# Sequence changes in a minibinder against an HPt domain

The target is an HPt domain-containing protein from Flavobacteriaceae.

Target sequence: MDVVPNLDYICQLSQGDKSFIHEILQVIKKELPLEIWTYNLHLAEEDFVMAAEDVHKLKHKISILGMEKGYHLAVDHEENLIKGNVSLKLDFDEILELMLCFIEKT

Starting binder sequence: SMLEKVRKYGVDQYTEAKKNGSSDDDIKKMLRQFVPLFALYKPDGDLSDDELYDKYSKKIKAIAKAQQ

All structures and binding outcomes here are computed predictions, not experimental measurements.

## Trial 1: Y41E

Binding with Y41E is predicted to worsen, so the starting design remains the parent sequence. Tyr41, in binder helix 2, rests against target Ile24, whereas glutamate only grazes target His56. The binder shifts, and its Lys5 loses polar links to target Asp17 and Ser19. A charge probably suits the hydrophobic surface around Ile24 poorly.

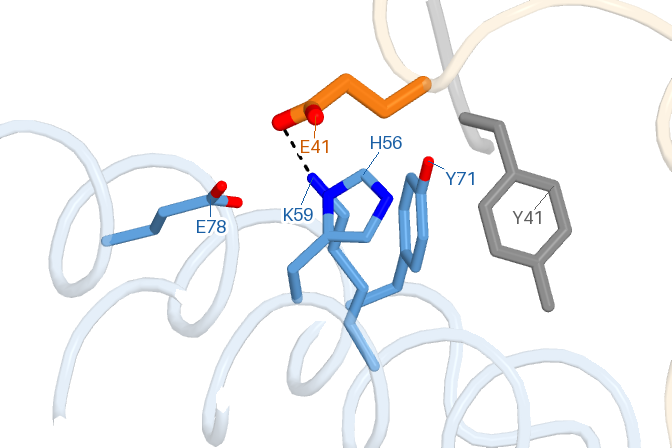
Y41E, with the old binder laid onto the new pose, showing the old side chain in gray, the new in orange, and target His56, Lys59, Tyr71 and Glu78 in blue. In every panel, a dashed line is a polar contact in that particular model; some don't hold up in repeat predictions, and the text doesn't count them.

## Trial 2: Y9G

The predicted effect of Y9G on binding is strongly unfavorable. Tyr9, in binder helix 1, lies across target Leu13, Ser14, Asp17 and Phe20 and hydrogen-bonds to Asp17. Glycine keeps none of these contacts, which likely explains the loss.

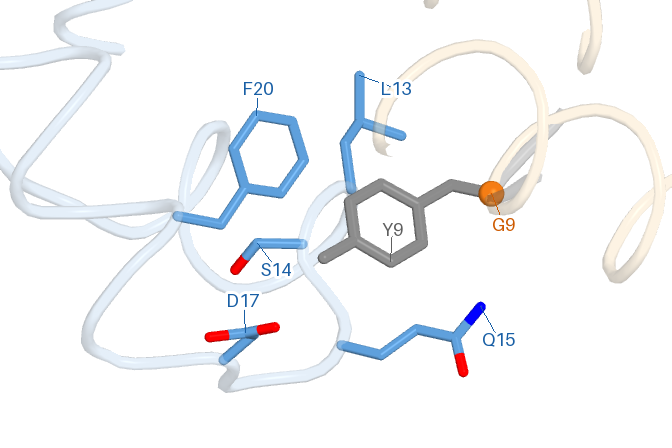
Y9G beside target Leu13, Ser14, Gln15, Asp17 and Phe20.

## Trial 3: Q13A/K42S

Q13A/K42S is predicted to improve affinity for the target, and both changes enter the parent sequence. Binder Gln13 brushes target Gln12 and Leu13, and binder Lys42 forms salt bridges from a loop to target Glu31 and Glu35. Neither replacement makes a lasting contact, but binder Tyr9 and Asp12 now reach target Gln15, and binder Tyr41 reaches target Val27. The salt bridges appear dispensable, although neither change can be credited alone.

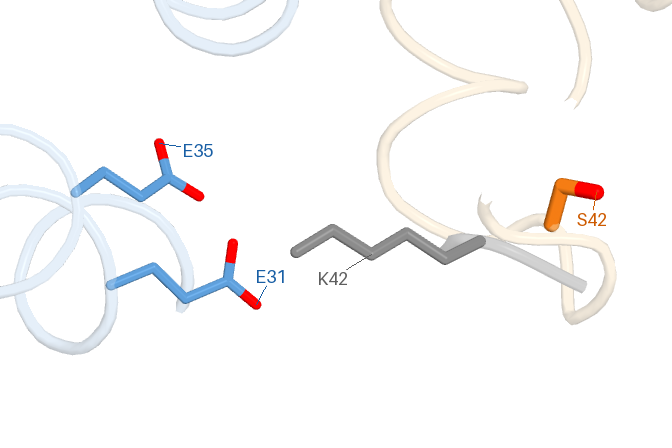
K42S beside target Glu31 and Glu35.

## Trial 4: M2F

Predicted binding by the M2F variant falls far behind that of the parent sequence. Met2, in binder helix 1, touches target Phe20, Glu23 and Ile24, while phenylalanine retains only Glu23. A rigid ring may fit here less readily than a flexible chain.

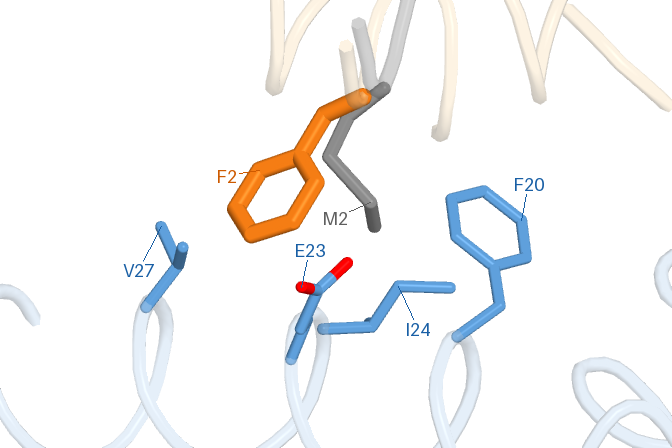
M2F beside target Phe20, Glu23, Ile24 and Val27.

## Trial 5: K5H

Binding with K5H is predicted to worsen sharply. Histidine stays against target Phe20 but trades the lysine's salt bridge with target Asp17 for a hydrogen bond to target Glu23. Binder Asp12 and Tyr41 also lose contacts. A shorter, mostly uncharged side chain may serve these acidic neighbors less well.

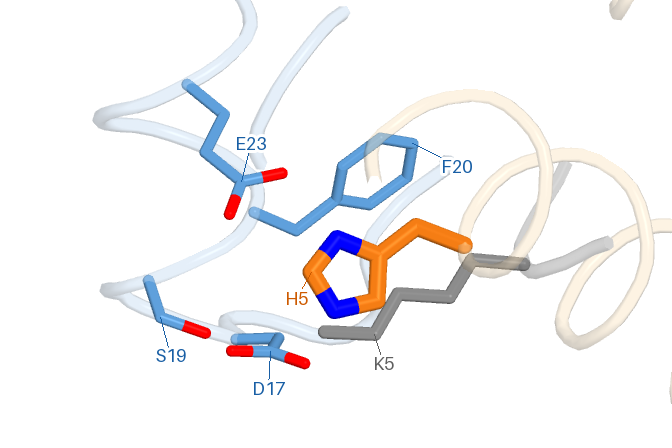
K5H beside target Asp17, Ser19, Phe20 and Glu23.

## Trial 6: R7L

The computed effect of R7L on binding is favorable, and the change is carried forward. Neither residue at this helix 1 position steadily touches the target, so the contacts do not explain the gain. Leucine might stabilize the binder's own fold.

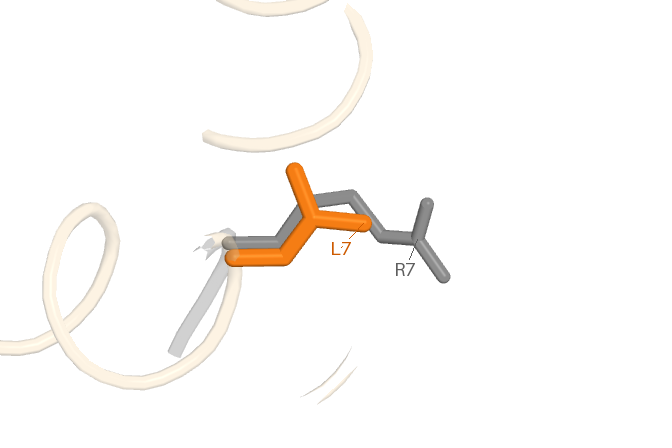
R7L, with no target residue close enough to draw.

## Trial 7: P36W

P36W leaves predicted affinity about as it is and is not kept. Pro36, in binder helix 2, sits against target Tyr9, His60, Ser63 and Ile64. Tryptophan keeps His60 and Ile64 and extends to target Tyr71, while binder Ala39, Leu40 and Tyr41 each give up a contact. Gains and losses may cancel.

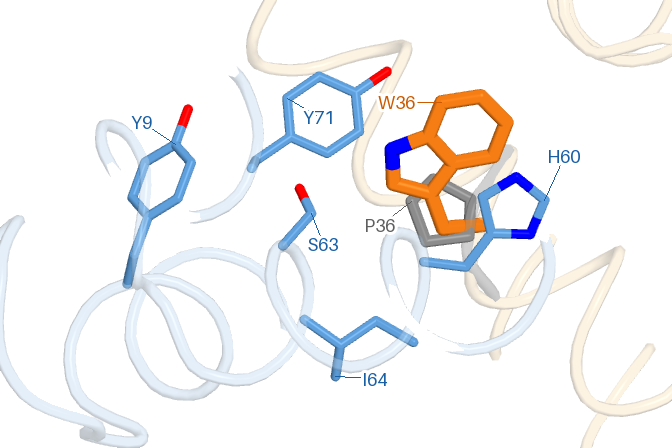
P36W beside target Tyr9, His60, Ser63, Ile64 and Tyr71.

## Trial 8: Y41V

Predicted binding by the Y41V variant surpasses that of the parent sequence, which it replaces. Tyrosine lies against target Ile24 and Val27, whereas valine only skims Ile24. Binder Leu40 now reaches target Ile28, and binder Met2 exchanges target Phe20 for Val27. A smaller nonpolar residue may let its neighbors settle against this target helix.

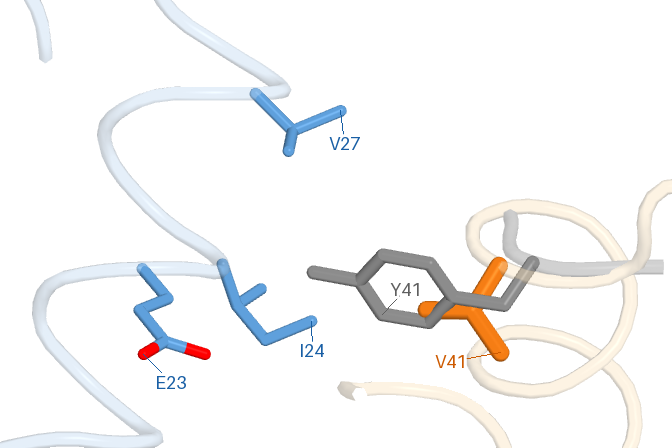
Y41V beside target Glu23, Ile24 and Val27.

## Trial 9: M2Q

Binding with M2Q is predicted to hold, and methionine stays. Binder Met2 leans on target Glu23 and Val27, while glutamine touches these and Phe20 only lightly. Close hydrophobic packing seems unnecessary at this position.

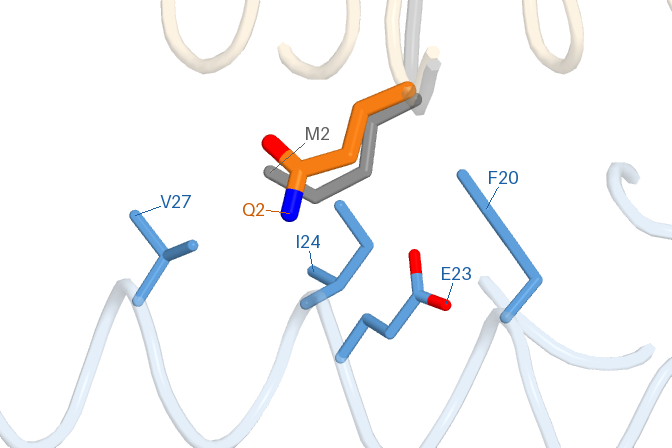
M2Q beside target Phe20, Glu23, Ile24 and Val27.

## Trial 10: M2L/Y9V

The modelled effect of M2L/Y9V on binding is neutral, and neither change is kept. Binder Leu2 keeps target Glu23 and exchanges Val27 for Ile24. Of the tyrosine's partners, binder Val9 retains only target Phe20. The leucine, or a new salt bridge from binder Lys5 to target Glu23, may compensate.

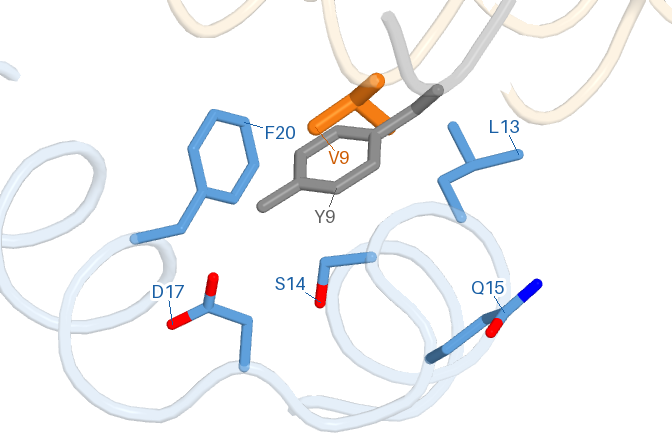
Y9V beside target Leu13, Ser14, Gln15, Asp17 and Phe20.

## Trial 11: Q33I

Q33I leaves expected affinity essentially unchanged and is not kept. Binder residue 33, in helix 2, has a backbone hydrogen bond to target Tyr9 with either side chain. Isoleucine adds contact with target Leu13, without evident benefit.

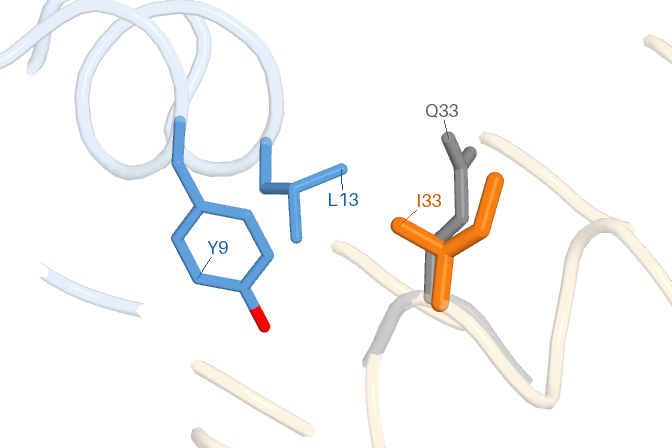
Q33I beside target Tyr9 and Leu13.

## Trial 12: D54E

Predicted binding by the D54E variant resembles that of the parent sequence, which stands. The change preserves charge at a position in binder helix 3 where neither residue steadily meets the target.

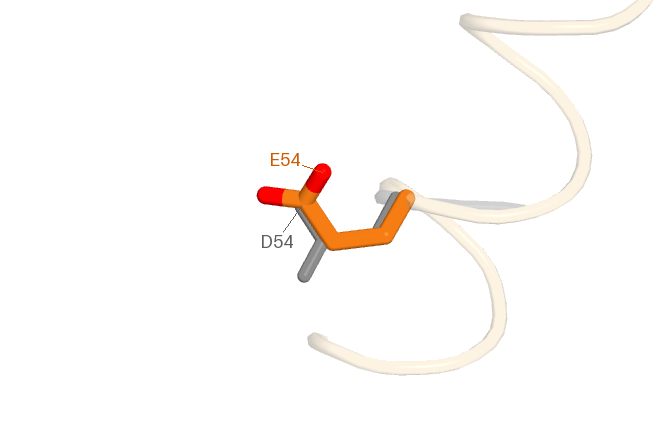
D54E, with no target residue close enough to draw.

## Trial 13: Y9T

Binding with Y9T is predicted to worsen. Threonine only brushes target Leu13 and Phe20, losing the tyrosine's broad packing and hydrogen bond to target Asp17. Binder Asp12 also releases target Gln15. The salt bridge from binder Lys5 to target Glu23 appears again, suggesting that it cannot by itself replace the ring.

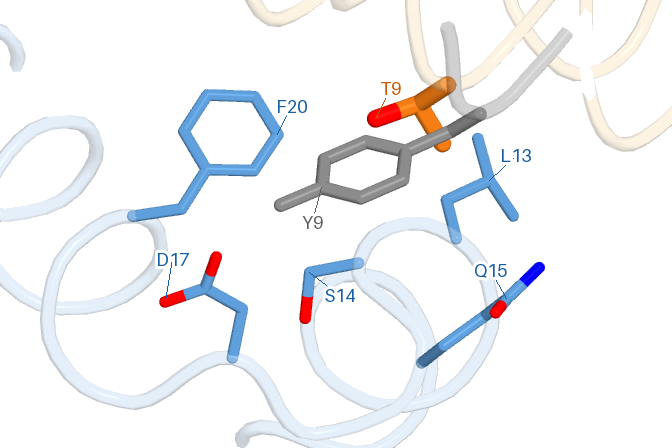
Y9T beside target Leu13, Ser14, Gln15, Asp17 and Phe20.

## Trial 14: M2L/K5R

The predicted effect of M2L/K5R on binding is neutral, and the pair is not kept. In the current parent sequence, Lys5 contacts only target Phe20. Arginine adds salt bridges to target Asp17 and Glu23 and a hydrogen bond to Ser19, while binder Leu2 trades target Val27 for Phe20 and Ile24. The cost of removing water from charged groups may offset the new bonds.

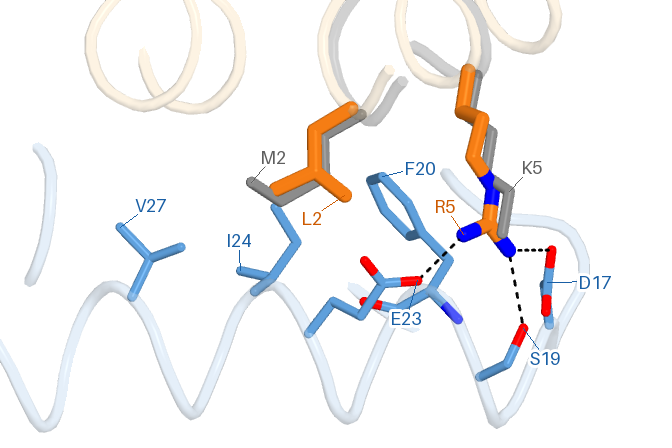
M2L/K5R beside target Asp17, Ser19, Phe20, Glu23, Ile24 and Val27.

## Trial 15: Y9N/P36L

Y9N/P36L is predicted to weaken affinity greatly. Binder Asn9 hydrogen-bonds to target Gln15 and the Leu13 backbone but lacks the tyrosine's contacts with Asp17 and Phe20. Binder Leu36 keeps the proline's partners, although neighboring Leu37 and Leu40 both leave target Ile24. Losing the ring plausibly contributes, but the two changes cannot be separated.

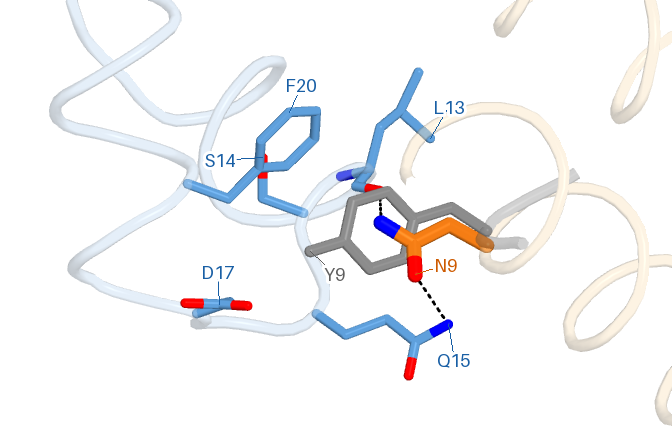
Y9N beside target Leu13, Ser14, Gln15, Asp17 and Phe20.

## Trial 16: V41W

Computed binding by the V41W variant trails that of the parent sequence by a wide margin. Where valine hardly reaches target Ile24, tryptophan covers Ile24 and Val27. Binder Leu40 and Met2 respectively lose those same partners, suggesting that the large ring crowds them out.

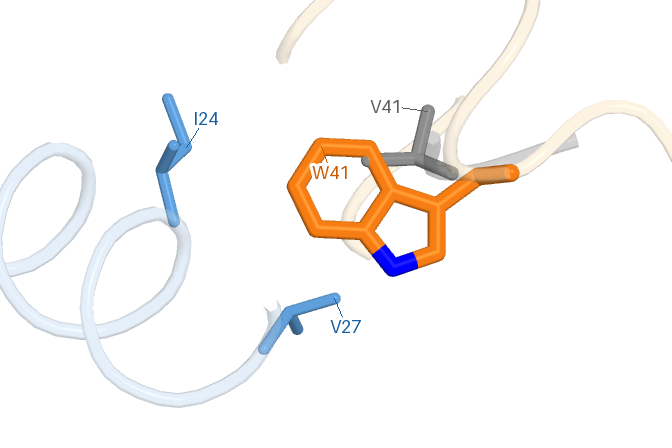
V41W beside target Ile24 and Val27.

## Trial 17: V6I

Binding with V6I is expected to hold, and valine stays. Both side chains reach from binder helix 1 to target Phe20, so the extra carbon brings no new partner.

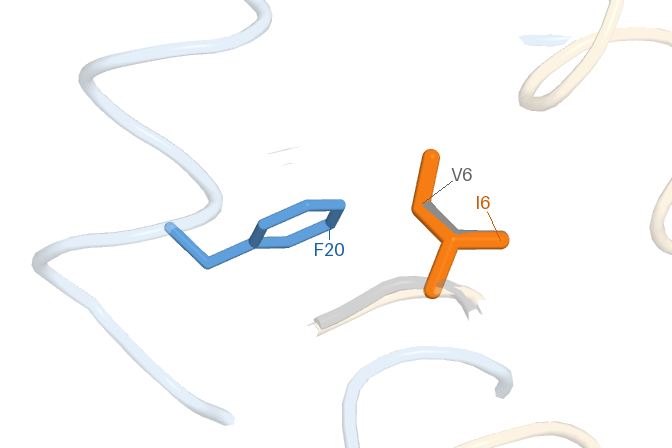
V6I beside target Phe20.

## Trial 18: E51Q

The predicted effect of E51Q on binding is neutral, and glutamate stays. Neither residue at this position in binder helix 3 maintains a target contact, consistent with the charge mattering little.

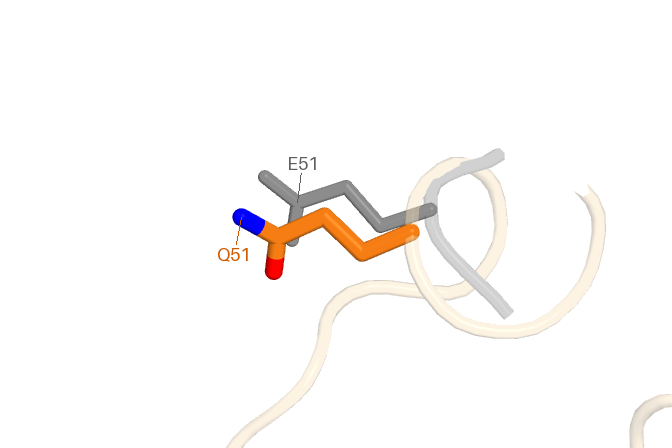
E51Q, with no target residue close enough to draw.

## The best design and what the predictions favor

The best design carries R7L/Q13A/Y41V/K42S. It is predicted to bind far better than the starting design, and its interface is modelled with confidence.

Final binder sequence: SMLEKVLKYGVDAYTEAKKNGSSDDDIKKMLRQFVPLFALVSPDGDLSDDELYDKYSKKIKAIAKAQQ

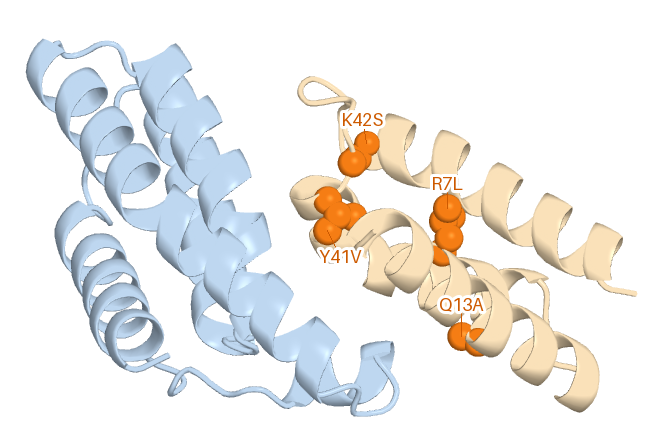
The final complex, with the target in pale blue, the binder in pale orange and the side chains that differ from the start as orange spheres.

The predictions favor a binder that covers the target's hydrophobic surface with two helices. On helix 2, Leu37 and Leu40 together span target Tyr9, Leu13, Ile24, Val27, Ile28 and Ile64, while binder Pro36, Ala39 and, from helix 3, Asp49 meet target His60. Of these binder residues only Pro36 is varied, and it tolerates tryptophan, so the case for the others rests on contacts alone. Binder position 41 does best with small, nonpolar valine; glutamate and especially tryptophan are disfavored.

On helix 1, the predictions favor tyrosine at position 9, where it combines packing against target Leu13 and Phe20 with a hydrogen bond to Asp17. Glycine and threonine fare worse, and valine holds level when paired with M2L. Position 5 appears to suit a long, positively charged side chain over histidine, and position 6 accepts valine or isoleucine. Position 2 tolerates flexible side chains but not phenylalanine.

Extra contacts are not in themselves favored: added salt bridges or aromatic bulk bring no predicted gain in these trials, and every improvement comes from changes that make little or no direct contact with the target.